# Changing an antibody against an ArdC-like protein

The target is the ArdC-like ssDNA-binding domain-containing protein of Aliarcobacter butzleri.

Target sequence: MANVVELYLEAVEETVKGISVKGVNKPINGESSREYKGLNSLILFNAIAQNKFDSNKFYSQASLNSEESAYEIKSGEKGIMLFSSKLVETGEVRTKKNSTETYRVQERKLSYYYVFNENQIQLRKGNVA

Starting antibody Fv, each chain numbered sequentially: VH: EVQLQQSGPELVKPGASVKVSCKASGYTFTNGILYWVKQNHGESLEWIAYIYTEDDEVFYNQKFQGKATVTLDKSSSTAFMHLNSLTSEDSAVYYCARFYRGRAFWGQGTLVTVSA VL: QAVVTQESALTTSPGETVTLTCRSSTGAETPEHRFNWVQEKPDHLFSGLIGVRGKRAPGVPARFSGSLTGDKAVLTITGAQTEDEAIYFCALKSGGNRVFGGGTKLTVL

Computed backbone of the complex, before any changes:
């Protein structure tokens, strides 16, 4: 069973194989309007080119599955895997060099999640009356 | 039973920082949306931020970008809100709230007082 | 920026029907502009009443109902009870943003 590191390395390999992203607007999170960075931006540029999406807006699976979402994923649509790297506290506390000041130890944790292009979603039935 | 237990009241000086915690119990923490809300003196409410706890992406009210930082510790089912560079305008009661399956569950609130 | 306006206070009696209103300065509702309602009881006890999808939250009494017309949301309490004395906040959800009204203090005498 593939772990997140293996999935991440596979995504890097697919990205370096290259698909042209010329003339494509930078991918953004449709909810926040923030640009994706690093590998995730490249993954989404490739996804736009490969699927011929006409939108640069992407929405996370978590947001689309939320009861507050006006949108749902169209039947049969496939999510695009993205990666998150976050500093998390380990629980260990250490003392700074040449100081009595302490700090909490952190380590980097890699995870993945799915996003969908605006072209892959539609309004939910039974919206507010 | 769903519960959101917030950390106790804070009395701090202007310019300091505070970290408010919100410990969830009685449900799977990674399901749903968690909100942070400010209740001002005049009883008005402002949302600060929300997060889909599955993927950790935080969405901030533009007014609070740079002021508030929301983080999660999934292993302890706890959300945190860090407020920096406090002024008297930040004195308020701060709530965490969860929306899941049509219900909103609110924490008991955390009073933050910024006093010169 | 949107401004959400509510009555500051209303008084009713047990058994009466009361309506609370909520208006947005930005006008007509779209699928991405939704109102919802939250109740605050004494000692900062907040409960969701009507969600952004217009449905009563589970456990909310049937006497509470919401309706929407253009830039206006209406919360109706049919047969108000003394325990309904509370502050009622309306909120507008627009995309990933939310704006609260000033709240309506309902007194039940």
């Amino acid at each position: 069973m593939a772990n997140v590191v293996e999935l991440y390395l596979e995504a890097v390999e697919e990205t370096v194989k290259g698909i042209s992203v010329k003339g494509v607007n930078k991918p953004i999170n449709g909810e926040s309007s923030r640009e994706y960075k690093g590998l995730n931006s490249l993954i989404l540029f490739n996804a736009i080119a490969q699927n011929k999406f006409d939108s640069n807006k992407f929405y996370s699976q978590a947001s689309l599955n939320s009861e507050e979402s006006a949108y749902e994923i169209k039947s049969g649509e496939k999510g695009i895997m993205l990666f998150s790297s976050k500093l998390v506290e380990t629980g260990e506390v250490r003392t700074k060099k040449n100081s009595t000041e302490t700090y909490r130890v952190q380590e980097r944790k890699l995870s993945y999640y799915y996003v969908f292009n605006e072209n892959q979603i539609q309004l939910r039935k039974g919206n507010v009356a | 039973e769903v519960q959101l237990q917030q950390s106790g009241p804070e009395l701090v000086k202007p310019g300091a920082s505070v970290k408010v915690s919100c410990k969830a119990s009685g449900y799977t923490f990674t399901n749903g949306i968690l909100y942070w809300v400010k209740q001002n003196h005049g009883e008005s409410l402002e949302w600060i931020a929300y997060i889909y706890t599955e993927d950790d992406e935080v969405f901030y009210n533009q007014k609070f970008q740079g002021k508030a930082t929301v983080t999660l510790d999934k292993s302890s089912s706890t959300a945190f809100m860090h407020l920096n560079s406090l002024t008297s305008e930040d004195s308020a009661v701060y709530y965490c709230a969860r929306f899941y399956r049509g219900r909103a569950f609110w924490g008991q609130g955390t009073l933050v007082t910024v006093s010169a | 920026q949107a401004v959400v306006t509510q009555e500051s206070a209303l008084t009713t009696s047990p058994g009466e029907t009361v309506t609370l209103t909520c208006r947005s300065s930005t006008g007509a509702e779209t699928p991405e502009h939704r109102f919802n309602w939250v109740q605050e009881k004494p000692d900062h006890l907040f409960s969701g009443l009507i969600g952004v999808r217009g449905k009563r939250a589970p456990g909310v009494p049937a006497r509470f109902s919401g309706s929407l017309t253009g830039d206006k949301a209406v919360l109706t309490i049919t047969g108000a009870q003394t325990e309904d004395e509370a502050i009622y906040f309306c909120a507008l959800k627009s995309g990933g943003n939310r704006v609260f009204g000033g709240g309506t203090k309902l007194t039940v005498l």

All structures and binding effects here are computed, not measured.

## Heavy p.Glu57Tyr, p.Phe99Arg and p.Tyr100Asn

Heavy Glu57 hydrogen-bonds to target Asn29, Phe99 rests against target Glu68, and Tyr100 grazes target Glu67. Do these changes improve binding?

No, they are predicted to be roughly neutral, so the starting design remains the parent. Arg99 forms salt bridges with target Glu67 and Glu68, but Tyr57 loses the hydrogen bond and packing thins elsewhere. Gains and losses may cancel.

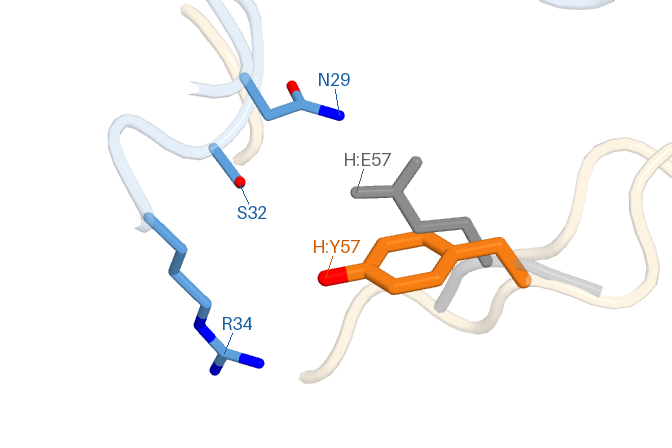
Heavy p.Glu57Tyr, old side chain gray and new orange, with target Asn29, Ser32 and Arg34 in blue. These views use one predicted model apiece and draw its polar contacts as dashes; a bond that most other predictions lack is treated as absent in the text.

## Heavy p.Tyr35Arg, p.Tyr52Trp and p.Phe59Lys

Heavy Tyr35 and Tyr52 hydrogen-bond to target Glu68 and Glu31 respectively, while Phe59 covers target Glu31 and Ser32. What does this variant do to the interaction?

It loosens the predicted interaction, and no reliable pose emerges. Positive charges near glutamates may not compensate for disturbing fitted aromatic rings.

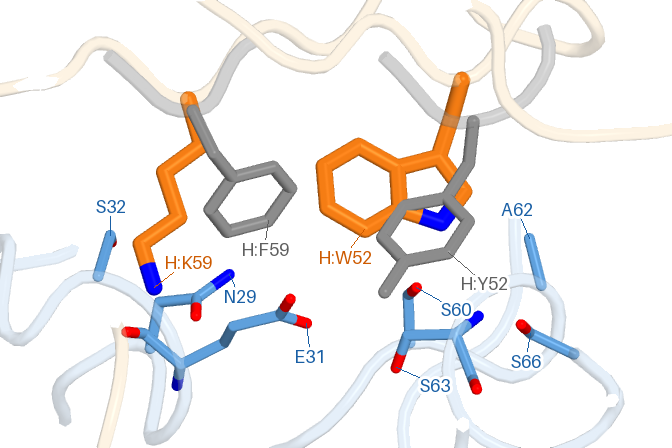
Heavy p.Tyr52Trp and p.Phe59Lys, overlaid on the parent's pose, with target Glu31, Ser32 and Ala62.

## Heavy p.Asp55Tyr and p.Phe59Asn, light p.Gly96Arg

Heavy Asp55 hydrogen-bonds to target Ser60. Heavy Phe59 lies against target Glu31, which light Gly96 brushes. Could you tell me whether affinity improves?

No, predicted affinity drops. The placement is uncertain, so crowding by tyrosine or arginine is only a possibility.

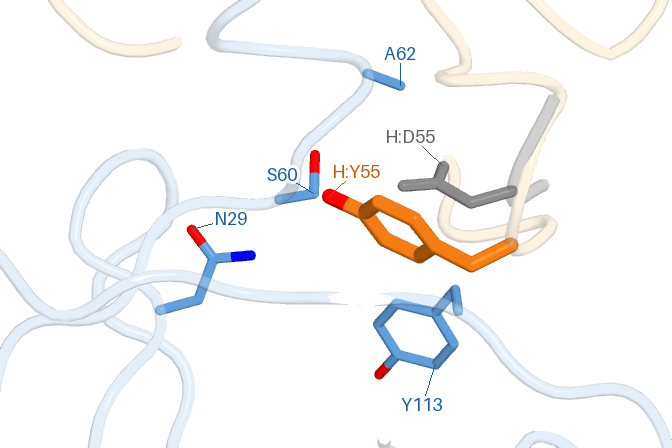
Heavy p.Asp55Tyr with target Asn29, Ser60, Ala62 and Tyr113.

## Heavy p.Tyr35Phe and p.Arg101Lys, light p.Arg53Lys

Heavy Tyr35 hydrogen-bonds to target Glu68, the heavy Arg101 backbone to target Glu67, and light Arg53 to target Asn127. Suppose all three change: is this a poorer binder?

Yes, a poorer one in the prediction, without a dependable pose. Phenylalanine lacks the hydroxyl that reaches Glu68, which may matter, though that change is not isolated.

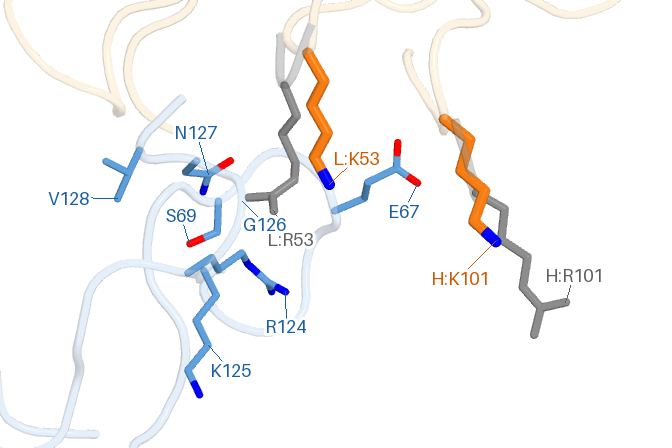
Light p.Arg53Lys and heavy p.Arg101Lys with target Glu67, Arg124 and Asn127.

## Heavy p.Phe99Leu and p.Gly102Asn

Heavy Phe99 leans on target Glu68, and the Gly102 backbone hydrogen-bonds to target Glu67. What happens to binding with both replaced?

Modelled binding probably deteriorates, and the pose is unresolved. In this parent, losing both a ring and a flexible glycine may unsettle CDR-H3.

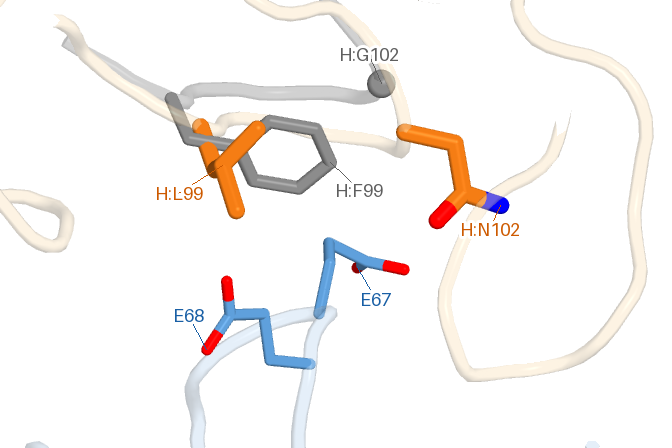
Heavy p.Phe99Leu and p.Gly102Asn with target Glu67 and Glu68.

## Heavy p.Ile33Tyr, p.Tyr52Ser and p.Tyr100Pro

Heavy Ile33 contacts target Glu68, Tyr52 spans target Glu31, Ala62, Ser63 and Ser66, and Tyr100 skims target Glu67. Does this combination improve binding?

No, it makes predicted binding worse, leaving no trustworthy pose. Serine probably cannot fill the tyrosine's space, and proline may bend CDR-H3.

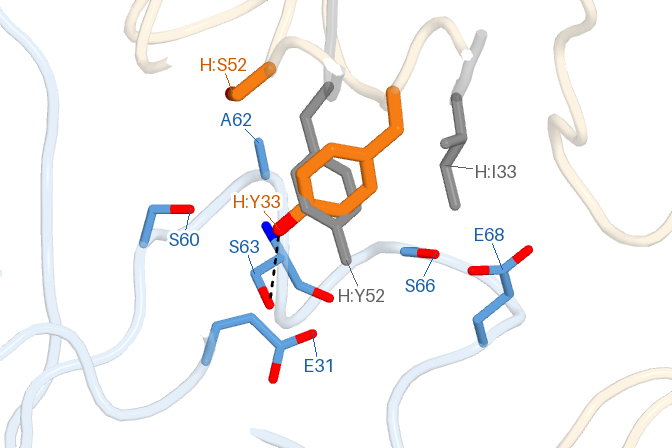
Heavy p.Ile33Tyr and p.Tyr52Ser with target Glu31, Ser63 and Glu68.

## Heavy p.Tyr52Arg and p.Phe59Met

Heavy Tyr52 and Phe59 both press against target Glu31. What does replacing them do to the interaction?

The computed interaction loosens, and the antibody finds no definite position. Flexible side chains may fit this patch less well than rings, even with a complementary charge.

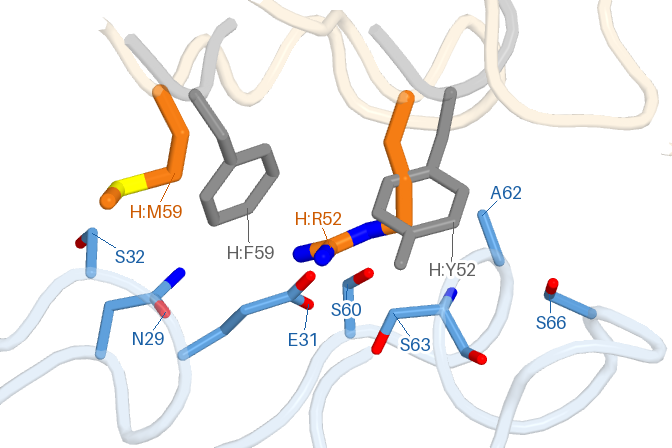
Heavy p.Tyr52Arg and p.Phe59Met, overlaid on the parent's pose, with target Glu31, Ser32 and Ser63.

## Heavy p.Tyr100Val, light p.Val52Ser

Heavy Tyr100 scarcely reaches target Glu67, while light Val52 sits against target Glu68. Would you say affinity improves?

No, it is expected to drop, and the contacts cannot be read reliably. Serine may lose valine's nonpolar packing along the glutamate.

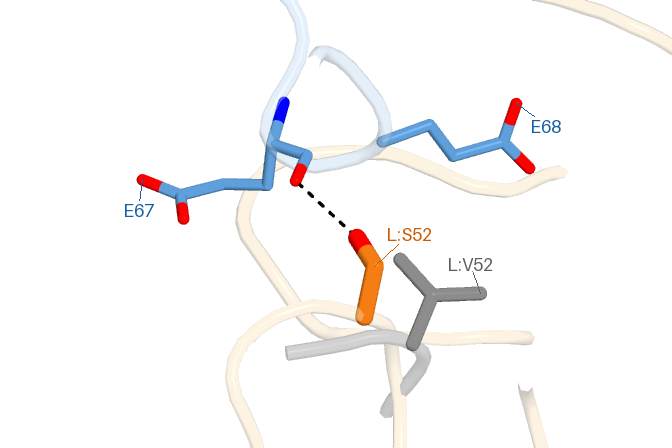
Light p.Val52Ser with target Glu67 and Glu68.

## Light p.Val52Leu, p.Arg53Tyr and p.Gly96Thr

Light Val52 meets target Glu68, and Gly96 grazes target Glu31. Arg53 hydrogen-bonds to target Asn127 but sits near the like-charged target Arg124. Suppose these changes are present: does the binder become poorer?

Yes, it is predicted to be poorer, with no settled pose. Any relief from repulsion may be outweighed by lost arginine contacts or added bulk.

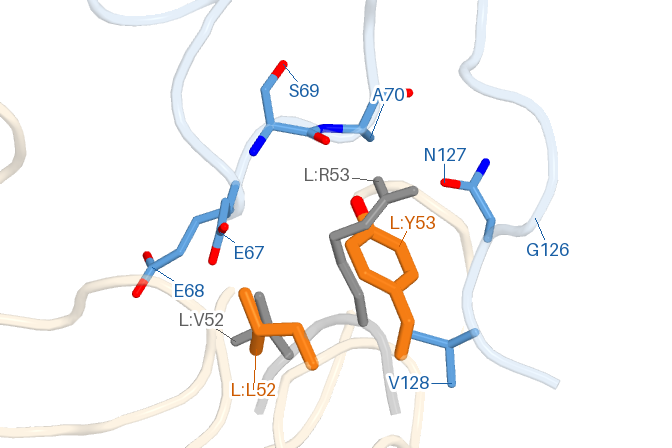
Light p.Arg53Tyr and p.Val52Leu, overlaid on the parent's pose, with target Glu67, Glu68 and Asn127.

## Heavy p.Glu54Trp, light p.Arg34Glu

Heavy Glu54 touches target Ala62, and light Arg34 lies along target Asn127 and Val128. What happens to binding here?

It probably deteriorates in the model, which offers no firm placement. Tryptophan may crowd the target helix, or the new glutamate may be repelled by the acidic site.

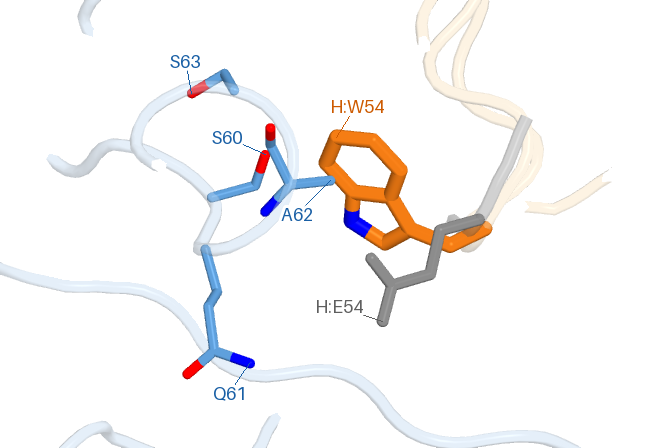
Heavy p.Glu54Trp, overlaid on the parent's pose, with target Ser60, Gln61, Ala62 and Ser63.

## Light p.Arg34Phe and p.Arg53Trp

Both light arginines contact target Asn127, and Arg53 also meets target Glu67. Do aromatic replacements improve binding?

No, computed binding worsens and the pose is doubtful. Rings may suit this polar edge poorly. The parent is still the starting design.

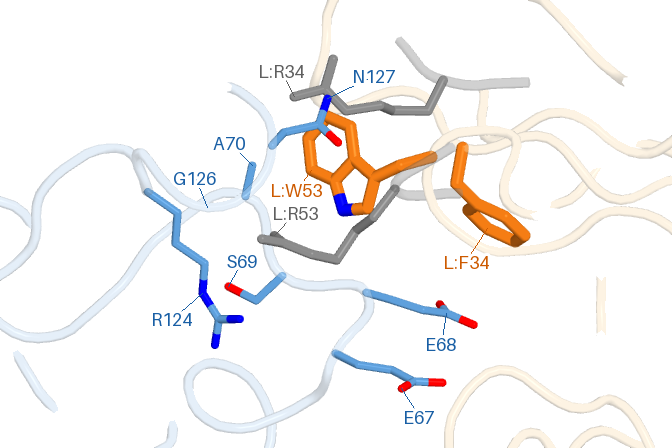
Light p.Arg53Trp and p.Arg34Phe with target Glu67, Arg124 and Asn127.

## Heavy p.Asp55Asn and p.Phe99Leu

Heavy Asp55 hydrogen-bonds to target Ser60, and Phe99 rests on target Glu68. What does this pair do to the interaction?

It greatly tightens the predicted interaction, and this variant becomes the parent. The Asn55 backbone hydrogen-bonds to target Lys86, and Leu99 lies against target Glu67 and Glu68. Heavy Tyr52 and Glu57 gain hydrogen bonds to target Ser63 and Ser60 respectively, although heavy Lys19 loses its salt bridge with target Glu89.

Removing a charge from the acidic CDR-H2 may let it settle better. Since p.Phe99Leu fares worse alongside p.Gly102Asn, its partners evidently matter.

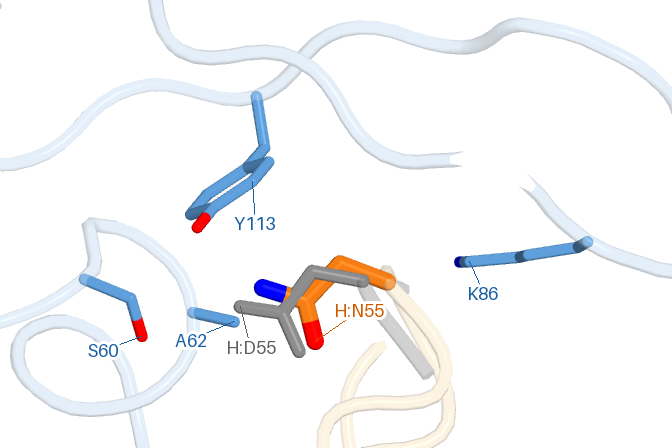
Heavy p.Asp55Asn with target Ser60, Ala62, Lys86 and Tyr113.

## Heavy p.Tyr100His and p.Gly102Asn, light p.Arg34Thr

Heavy Tyr100 brushes target Glu67, which the Gly102 backbone holds. Light Arg34 now hydrogen-bonds to target Asn127. Can you tell me whether affinity improves?

Yes, predicted affinity improves, and all three changes carry forward. His100 and Asn102 preserve the earlier contacts, while Thr34 has no lasting one, so the contacts do not explain the gain. Heavy Leu99 with Asn102, unfavorable in the starting design, is accommodated here.

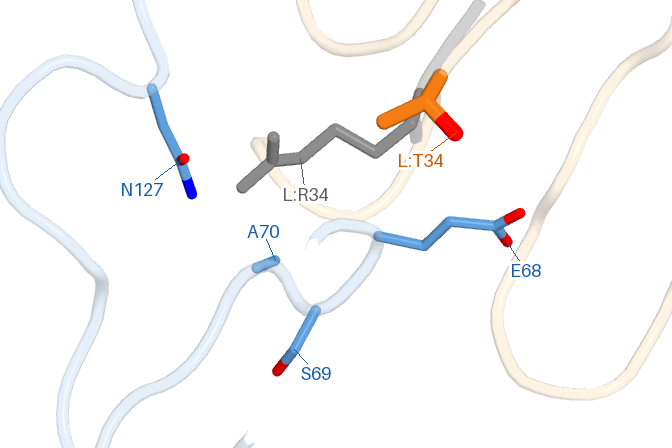
Light p.Arg34Thr with target Glu68, Ser69, Ala70 and Asn127.

## Heavy p.Asn31Glu, p.Asp56Glu and p.Arg101Asn

Heavy Asn31 has no stable target contact, Asp56 lies against target Lys86, and the Arg101 backbone hydrogen-bonds to target Glu67. Suppose these are replaced: is the binder poorer?

No, it is predicted to be better and becomes the parent. Heavy Glu31 stays unengaged, Glu56 and Asn101 keep the old contacts, and light Arg98 loses its salt bridge with target Glu68. The longer Glu56 may suit the lysine better, but the contacts give no clear explanation.

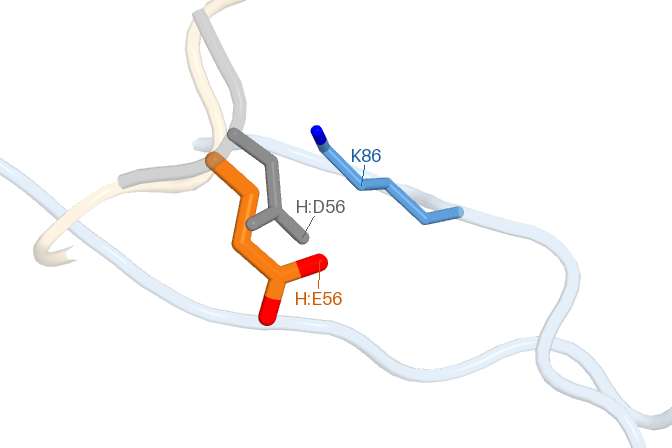
Heavy p.Asp56Glu with target Lys86.

## Heavy p.Ile33Val and p.Tyr50Phe, light p.Val52Asn

Heavy Ile33 and light Val52 both touch target Glu68, and heavy Tyr50 hydrogen-bonds to target Glu31. What happens to binding with these changes?

Modelled binding probably deteriorates sharply, so the parent stays. The pose shifts, none of the new residues holds the target, and hydrogen bonds to target Ser63, Glu67 and Tyr71 disappear. Losing the Tyr50 hydroxyl or the Val52 packing may be responsible.

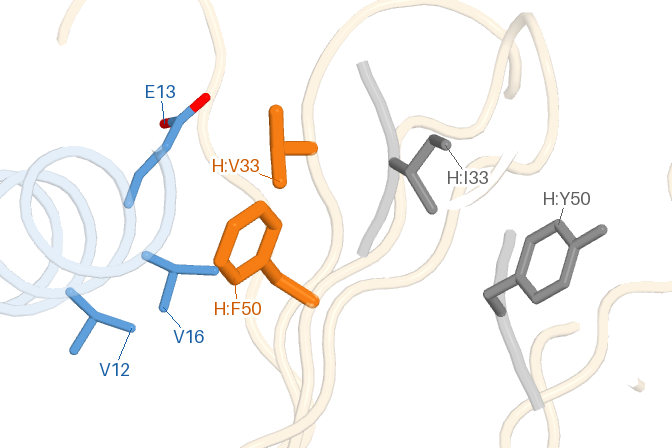
Heavy p.Tyr50Phe and p.Ile33Val, with the parent overlaid on the new pose, beside target Val12, Glu13 and Val16.

## Heavy p.Ile33Ala and p.Val58Ile, light p.Arg98Lys

Heavy Ile33 contacts target Ser66 and Glu68, heavy Val58 has no lasting contact, and light Arg98 skims target Glu31 and Glu68. Does this variant improve binding?

No, it is computed to be roughly neutral and is not kept. None of the new residues engages the target steadily, while light Lys93 trades its hydrogen bond to target Glu68 for a salt bridge with target Glu31. The Ile33 packing seems dispensable or compensated.

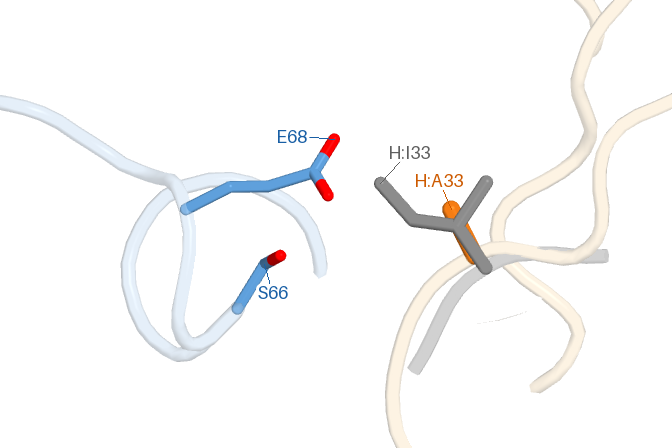
Heavy p.Ile33Ala with target Ser66 and Glu68.

## What does this target want from a binder?

The best design, predicted to bind far better than the start, carries heavy p.Asn31Glu, p.Asp55Asn, p.Asp56Glu, p.Phe99Leu, p.Tyr100His, p.Arg101Asn and p.Gly102Asn, plus light p.Arg34Thr.

Its sequence: VH: EVQLQQSGPELVKPGASVKVSCKASGYTFTEGILYWVKQNHGESLEWIAYIYTENEEVFYNQKFQGKATVTLDKSSSTAFMHLNSLTSEDSAVYYCARLHNNRAFWGQGTLVTVSA VL: QAVVTQESALTTSPGETVTLTCRSSTGAETPEHTFNWVQEKPDHLFSGLIGVRGKRAPGVPARFSGSLTGDKAVLTITGAQTEDEAIYFCALKSGGNRVFGGGTKLTVL

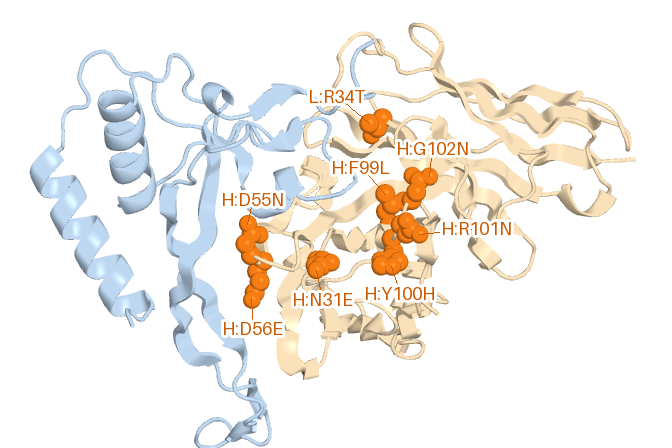
The final complex, target pale blue and binder pale orange, with side chains that differ from the start as orange spheres.

The predictions favor surrounding the target's glutamates with hydroxyls, backbone hydrogen bonds and nonpolar packing. Target Glu31 suits tyrosines at heavy 50 and 52 and phenylalanine at heavy 59. Target Glu68 suits heavy Tyr35, with aliphatic side chains at heavy 99 and light 52. Target Glu67 is held by light Arg53 and the backbone of heavy 101 and 102, where asparagines serve. Near target Lys86, the favored combination is a neutral amide at heavy 55 and an acid at heavy 56.

The predictions discourage replacing those aromatic anchors, light Val52 or light Arg53, and no variant that adds positive side chains improves on its parent. Because the changes come in groups, each single-position preference remains an inference.